# Fitting a minibinder to a rice lectin domain

The binder covers a strand edge, neighbouring strands and flanking loops on the SUEL-type lectin domain of beta-galactosidase 11 from Oryza sativa subsp. japonica. All structures and binding effects described here are computed, not measured.

Target sequence: GGLKPTAVLSCPTKKTIQSVVFASYGNPLGICGNYTVGSCHAPRTKEVVEKACIGRKTCSLVVSSEVYGGDVHCPGTTGTLAVQAKCS

Starting 81-residue minibinder: MSLLEFVEEIVDKLVDHVHEVYVWANEKGIIIIFQEDEEFEIEEEDFEGLKLIAEEKLGNYKFDIYKNENFYVIYIYEEED

Modelled complex:
């Protein structure tokens, strides 16, 4: 059955997460390097990811609408978290 | 060992010159993509030739690890009973 996963963002040895280039919870689109917001997007996603991850080597990100914006309505879609970040 | 610690251990063993990291995660699973060295504009063809290089387990989680010349890809999912 379905998971309520906790995603993990990790940088290699001696590097930390410097910046979050893109973050969307909802139904994001595209491939890595070209992610875009879909028709459904929790507005606080990037803010939440930045708070959890900036300055850390590794961080956990709960894949749940409540974490990123509880009123996001995404009919017919699986809630997906997409993130692009830079390590330094 | 937690999931976070295990992923970190895998990353530390495999990857030492990552420029960018991408995550795509939902109830089906977690895909983590590590773009090796140097910035470049990613195109669909850059994902050609991904080969499975390792399989790992932590509890009910399975980890399939792929590589080509441009990326490491970790796919994390839970086995169904």
């Amino acid at each position: 059955g379905g998971l309520k996963p906790t995603a993990v963002l990790s940088c290699p040895t001696k590097k930390t997460i410097q910046s979050v280039v893109f973050a969307s919870y909802g139904n994001p689109l595209g491939i890595c390097g070209n992610y875009t917001v879909g028709s459904c997007h929790a507005p606080r996603t990037k803010e939440v990811v930045e708070k959890a991850c900036i300055g850390r080597k590794t961080c956990s990100l709960v894949v749940s609408s409540e974490v990123y914006g509880g009123d996001v309505h995404c009919p017919g879609t699986t809630g997906t978290l997409a993130v692009q970040a830079k390590c330094s | 060992m937690s999931l976070l610690e295990f992923v970190e251990e895998i990353v530390d063993k495999l990857v030492d010159h990552v420029h960018e990291v991408y995550v795509w995660a939902n109830e089906k699973g977690i895909i983590i993509i590590f773009q090796e060295d140097e910035e470049f504009e990613i195109e669909e063809e850059d994902f050609e030739g991904l080969k499975l290089i390792a399989e790992e387990k932590l509890g009910n989680y399975k980890f399939d690890i792929y590589k080509n010349e441009n990326f490491y890809v970790i796919y994390i999912y839970e086995e169904e009973d």

The binder's first strand pairs with target Leu81 to Cys87, while its first helix lies against target Val8, Pro12 and Lys57 to Ser60. Each variant edits the binder and is compared with the best design so far. Edits carry forward only where stated.

## Ala25→Leu/Glu39→Asp

Ala25, in the first strand, forms a backbone hydrogen bond with target Leu81, and loop residue Glu39 grazes target Lys86. What follows from enlarging one and shortening the other?

Result: The pair is predicted to destabilize the complex greatly, and no reliable binding arrangement emerges. Leucine may crowd the paired strands, though its effect is not isolated.

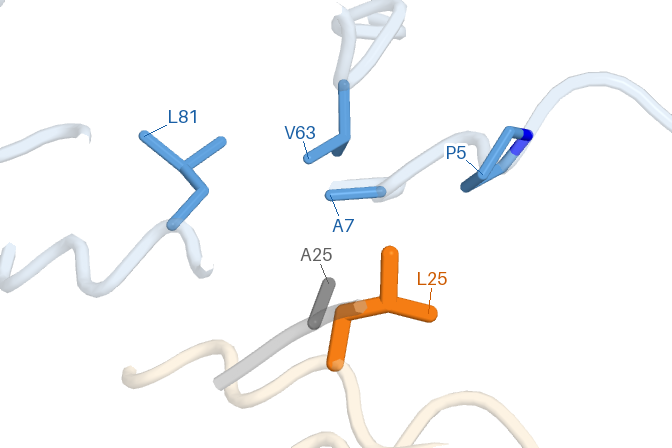
Ala25→Leu, with the old side chain gray, the new one orange, and target Pro5, Ala7, Val63 and Leu81 blue. Here and below, any dashes link polar atoms that lie close in one sampled model; the text goes by what most predictions agree on, which may be fewer bonds.

## Trp24→Val/Ile42→Met

First-strand Trp24 covers target Pro28, Leu29, Tyr35, Thr80 and Ala82, and loop residue Ile42 touches target Cys32. How do valine and methionine compare?

Result: Predicted stability is about the same. Valine retains only target Tyr35, while methionine keeps target Cys32 and adds a backbone hydrogen bond to target Asn34. The large ring may be dispensable, or other contacts may compensate.

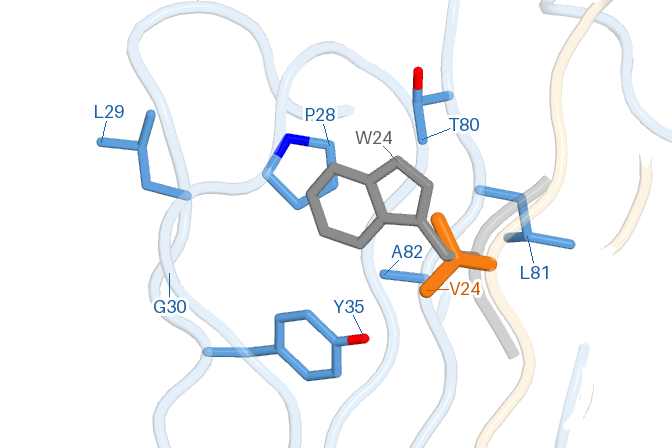
Trp24→Val beside target Pro28, Leu29, Tyr35, Thr80 and Ala82.

## Val7→Tyr/Tyr22→Ile

First-helix Val7 meets target Val8, and first-strand Tyr22 rests against target Cys32, Gly33, Tyr35 and Gln84. What if the helix gains a ring and the strand loses one?

Result: The modelled complex is about as stable as before. The new tyrosine also reaches target Ser10, while isoleucine gives up target Cys32 and Gly33, so the edits may offset each other.

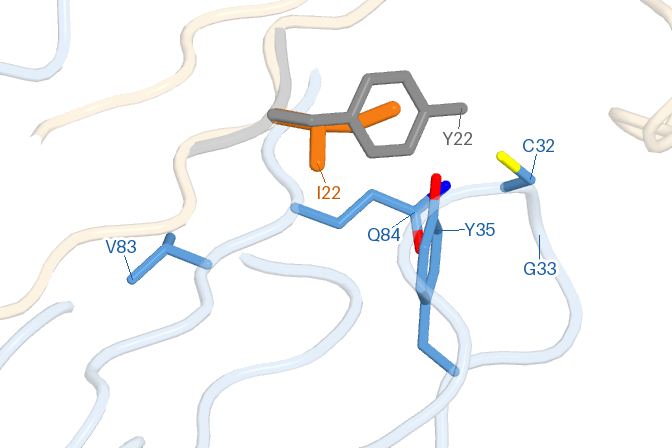
Tyr22→Ile near target Cys32, Gly33, Tyr35 and Gln84.

## His17→Asn/Ile33→Thr

Loop residue His17 has no lasting target contact, and second-strand Ile33 touches target Cys32. What do smaller, polar side chains do here?

Result: These edits are predicted to stabilize the complex, and both carry forward. Asparagine finds no steady partner here, threonine still touches target Cys32, and binder Val21 gains packing against target Ala85 and Cys87. Contacts at the edited positions do not explain the gain.

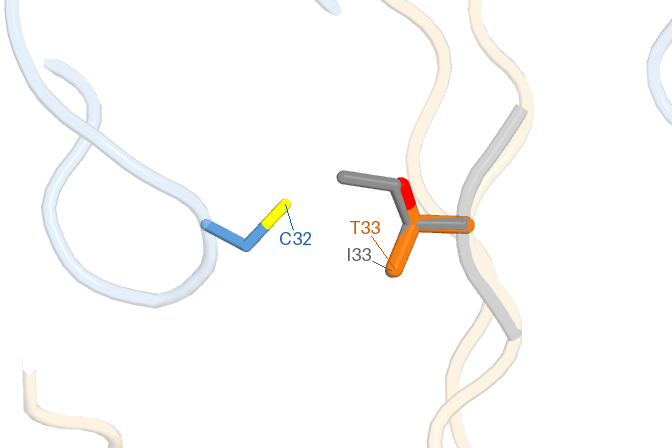
Ile33→Thr next to target Cys32.

## Leu4→Ala/Tyr22→Phe

First-helix Leu4 lies on target Thr58, Cys59 and Ser60, and binder Tyr22 on target Cys32, Gly33, Tyr35 and Gln84. Does trimming both matter?

Result: Predicted stability hardly moves. Alanine touches target Val8 instead, and phenylalanine keeps all the ring's partners, suggesting that the hydroxyl contributes little here.

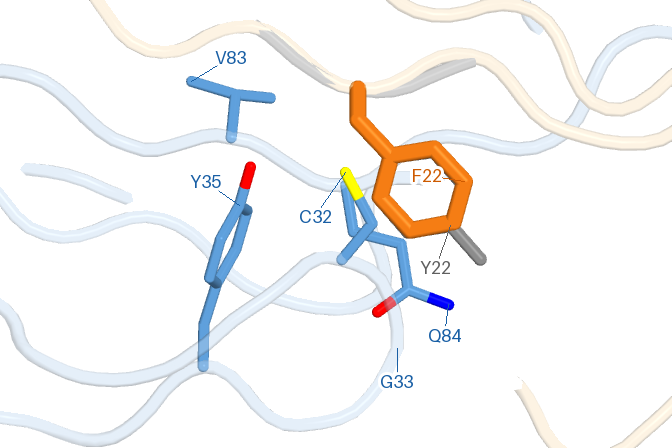
Tyr22→Phe with target Cys32, Gly33, Tyr35 and Gln84.

## Glu8→Asp/His19→Glu

First-helix Glu8 forms a salt bridge with target Lys57 and a hydrogen bond with target Thr58. First-strand His19 pairs its backbone with target Cys87. What comes of shortening one acid and adding another?

Result: The pair is predicted to stabilize the complex slightly and is kept. Those bonds persist, and binder Glu19 adds a salt bridge to target Lys15. That charge pairing plausibly helps, though neither edit is tested alone.

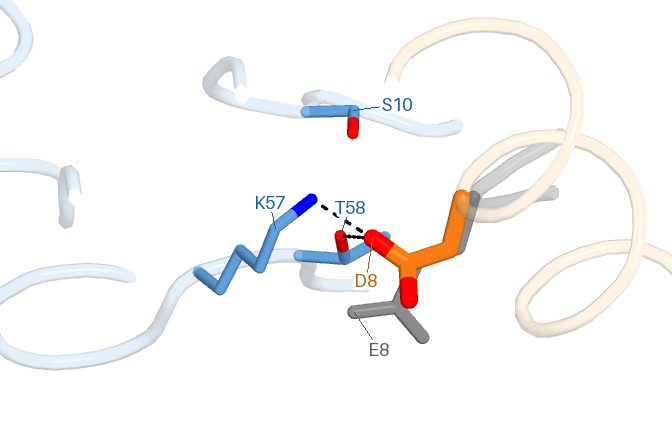
Glu8→Asp beside target Ser10, Lys57 and Thr58.

## Asp8→Glu/Val15→Thr/Glu44→Arg/Asp64→Leu

Binder Asp8 bonds to target Lys57 and Thr58, loop residue Val15 brushes target Pro12, and second-helix Glu44 touches target Ile31. Fourth-strand Asp64 has no steady target partner. How does replacing all four play out?

Result: The set is predicted to destabilize the complex slightly. The edited positions keep their contacts, but binder Glu20 loses a salt bridge to target Lys86. No single cause stands out.

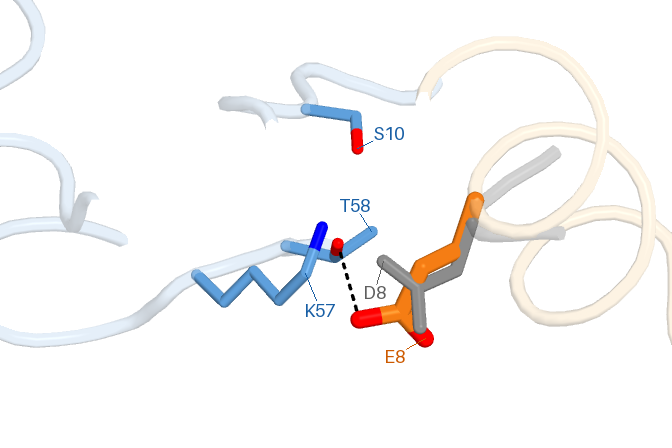
Asp8→Glu beside target Ser10, Lys57 and Thr58.

## Leu4→Ala/Asn17→Asp/Tyr22→Phe/Phe47→Leu

In the best design so far, Asn17 hydrogen-bonds to target Lys15. Binder Leu4 covers target Thr58 to Ser60, while binder Tyr22 and second-helix Phe47 share target Cys32. What do a new charge and three smaller side chains do?

Result: There is little predicted change. Aspartate forms a salt bridge with target Lys15, alanine meets target Val8, the new leucine meets target Ile31, and position 22 keeps its partners. Gains and losses may balance.

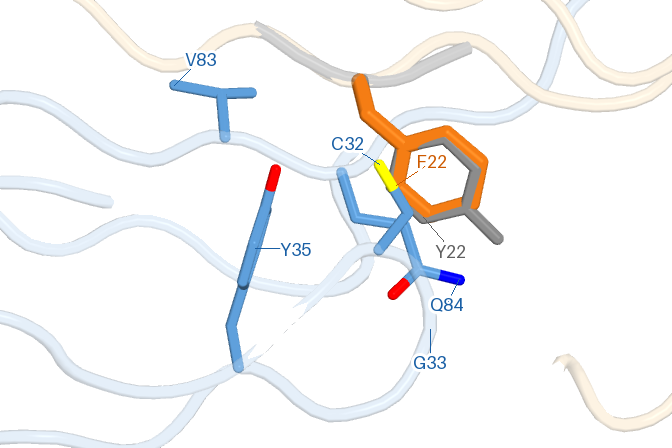
Tyr22→Phe near target Cys32, Gly33, Tyr35 and Gln84.

## Glu19→Val/Tyr22→His

Binder Glu19 pairs its charge with target Lys15, and binder Tyr22 spans target Cys32, Gly33, Tyr35 and Gln84. How do valine and histidine fare?

Result: Together they are predicted to destabilize the complex. Valine keeps the backbone bond to target Cys87 but cannot form the salt bridge. Histidine hydrogen-bonds to target Tyr35 but leaves target Cys32 and Gly33. Either loss could matter.

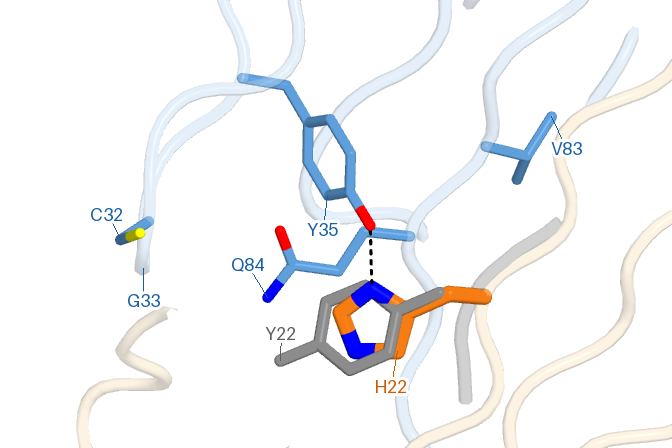
Tyr22→His with target Cys32, Gly33, Tyr35 and Gln84.

## Asn17→Asp/Tyr22→Phe/Trp24→Glu/Glu27→Asp

Binder loop residues Asn17 and Glu27 hydrogen-bond to target Lys15 and Thr78, respectively, and binder Tyr22 and Trp24 both touch target Tyr35. What if this stretch becomes more acidic?

Result: Modelled stability stays roughly level. Binder Asp17 forms a salt bridge with target Lys15, while binder Phe22 keeps the ring's contacts and Asp27 the hydrogen bond. Binder Glu24 hydrogen-bonds to target Tyr35, perhaps compensating for lost tryptophan packing.

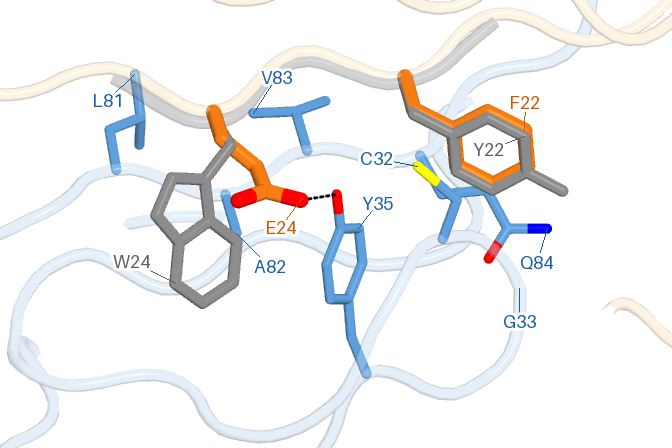
Tyr22→Phe/Trp24→Glu near target Cys32, Tyr35, Ala82 and Gln84.

## Val15→Thr/Tyr22→Phe

Binder Val15 only skims target Pro12, while binder Tyr22 sits against target Cys32, Gly33, Tyr35 and Gln84. What happens when the first gains a hydroxyl and the second loses one?

Result: This variant is predicted to destabilize the complex, although both positions keep their contacts. Elsewhere, binder Asp8 switches its hydrogen bond from target Thr58 to Ser10. Since phenylalanine is tolerated in other variants, threonine is the likelier cause, by an unclear route.

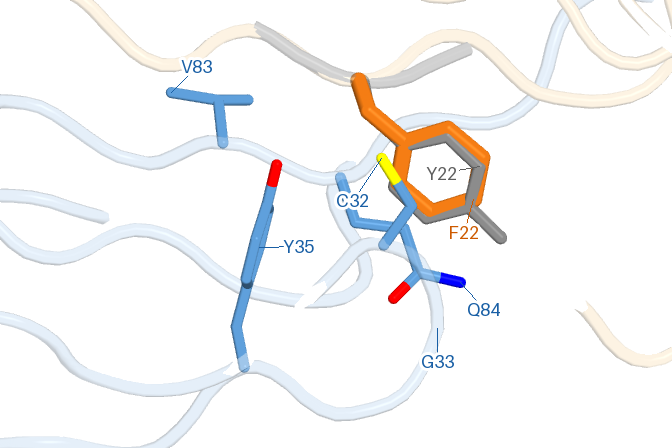
Tyr22→Phe beside target Cys32, Gly33, Tyr35 and Gln84.

## Leu4→Ala/Glu44→Arg

Binder Leu4 covers target Thr58 to Ser60, and binder Glu44 leans on target Ile31. What does trimming one and reversing the other's charge do?

Result: The combination is predicted to destabilize the complex. Alanine shifts to target Val8, arginine bonds to the backbone of target Gly30, and binder Phe47 leaves target Cys32. Losing packing in both regions may be the cost.

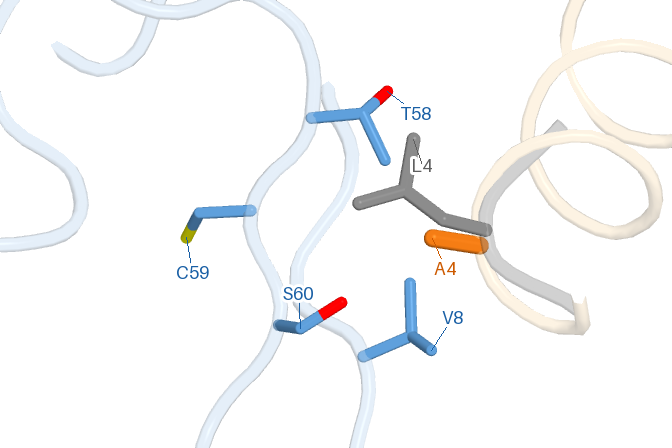
Leu4→Ala with target Val8, Thr58, Cys59 and Ser60.

## Tyr22→Phe/Trp24→Glu/Phe34→Leu/Glu44→Arg

Binder Tyr22 and Trp24 share target Tyr35, second-strand Phe34 grazes target Ser10, and binder Glu44 touches target Ile31. How does changing these together turn out?

Result: The set is predicted to stabilize the complex slightly, and all four edits are kept. Binder Phe22 leaves target Tyr35, which binder Glu24 touches and hydrogen-bonds to. Leucine and arginine keep their predecessors' contacts. Only Phe34→Leu is previously untried, but the combination is also new, so credit cannot be assigned.

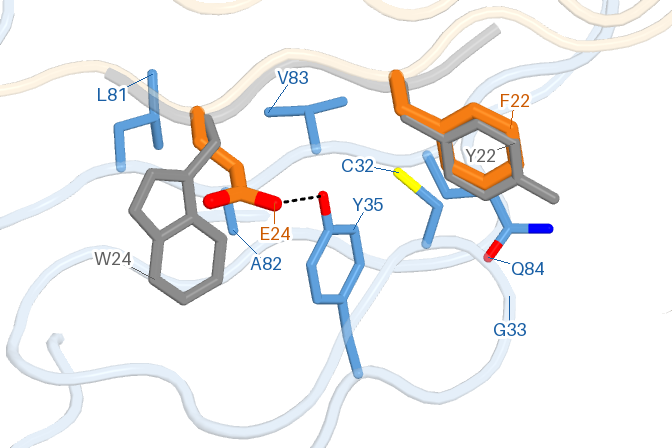
Tyr22→Phe/Trp24→Glu beside target Cys32, Tyr35, Ala82 and Gln84.

## Leu4→Asp/Glu78→Met

Binder Leu4 lies along target Thr58 to Ser60, and fifth-strand Glu78 touches target Leu3. What if the first gains a charge and the second loses one?

Result: The predicted effect is about neutral. Aspartate touches target Val8 and Ser60, and methionine has no lasting target contact. Neither original side chain appears essential.

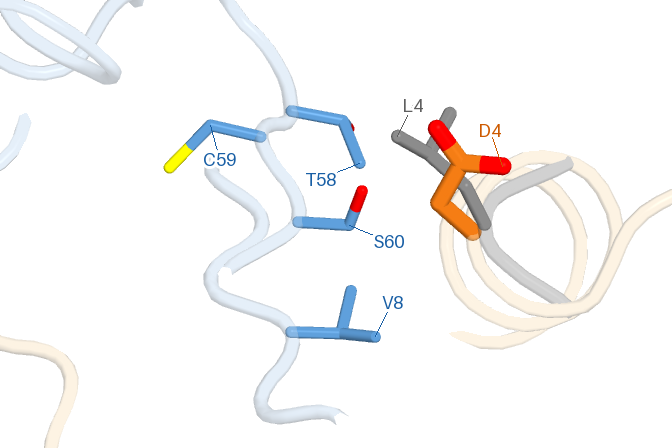
Leu4→Asp near target Val8, Thr58, Cys59 and Ser60.

## Glu38→Tyr/Arg44→Tyr

Loop residue Glu38 forms a salt bridge with target Lys86, and binder Arg44 rests on target Ile31. How do aromatic rings compare with these charges?

Result: The tyrosines are predicted to destabilize the complex. Binder Tyr38 has no steady target partner, and binder Tyr44 moves to target Cys32. The lost salt bridge is a plausible cause.

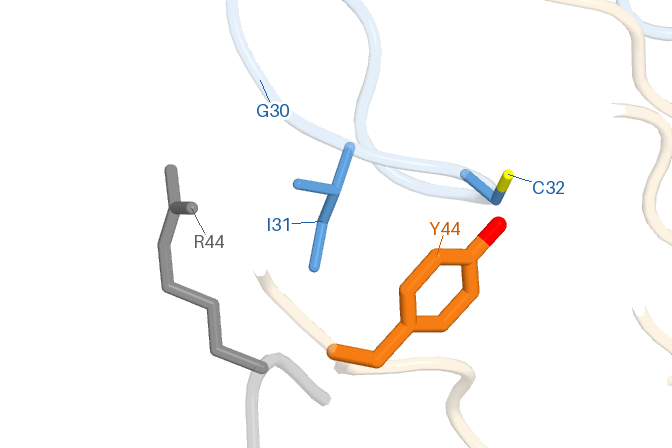
Arg44→Tyr beside target Gly30, Ile31 and Cys32.

## Ala25→Val/Asn26→Lys

In the first strand, Ala25 touches target Ala7 and pairs with target Leu81, while binder Asn26 hydrogen-bonds to target Thr80. What do larger side chains bring?

Result: They are predicted to destabilize the complex slightly. Valine adds packing against target Val63 and Leu81, but lysine touches target Thr80 without the hydrogen bond. That loss, or crowding at position 25, may outweigh the added packing.

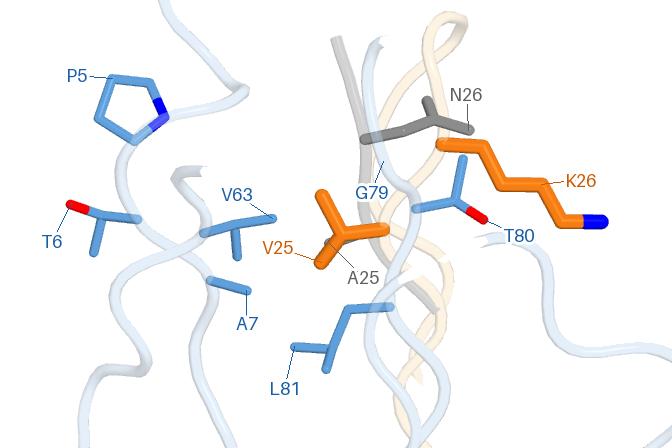
Ala25→Val/Asn26→Lys with target Ala7, Val63, Thr80 and Leu81.

## What this target wants from a binder

The best design overall carries Glu8→Asp/His17→Asn/His19→Glu/Tyr22→Phe/Trp24→Glu/Ile33→Thr/Phe34→Leu/Glu44→Arg. Together, these edits are predicted to stabilize the complex greatly relative to the start, and the interface is modelled with confidence.

Final sequence: MSLLEFVDEIVDKLVDNVEEVFVEANEKGIIITLQEDEEFEIEREDFEGLKLIAEEKLGNYKFDIYKNENFYVIYIYEEED

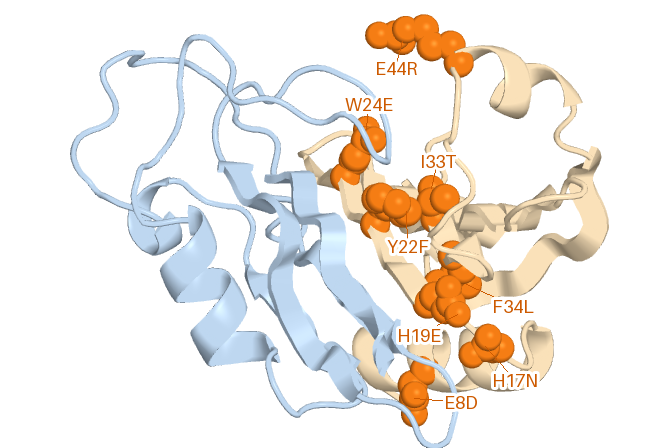
The final complex, with the target pale blue, the binder pale orange, and side chains that differ from the start as orange spheres.

The predictions favor a binder strand whose positions 19, 21, 23 and 25 pair with the backbone of target Cys87, Ala85, Val83 and Leu81. Valines at 21 and 23 cover target Leu9, and alanine suits 25. Tyrosine or phenylalanine fits at 22, and 24 needs no large ring.

They also favor acidic side chains near the target's lysines: binder Asp8 and Asp12 at target Lys57, and binder Glu38 at target Lys86. Glutamate appears to suit 19, although its salt bridge to target Lys15 is absent from the final model. Asparagines at 17 and 26 supply hydrogen bonds to target Lys15 and Thr80.

The predictions lean against bulk at binder position 25, threonine at 15, and removing the acids at 19 or 38, though each caution rests on variants with several edits.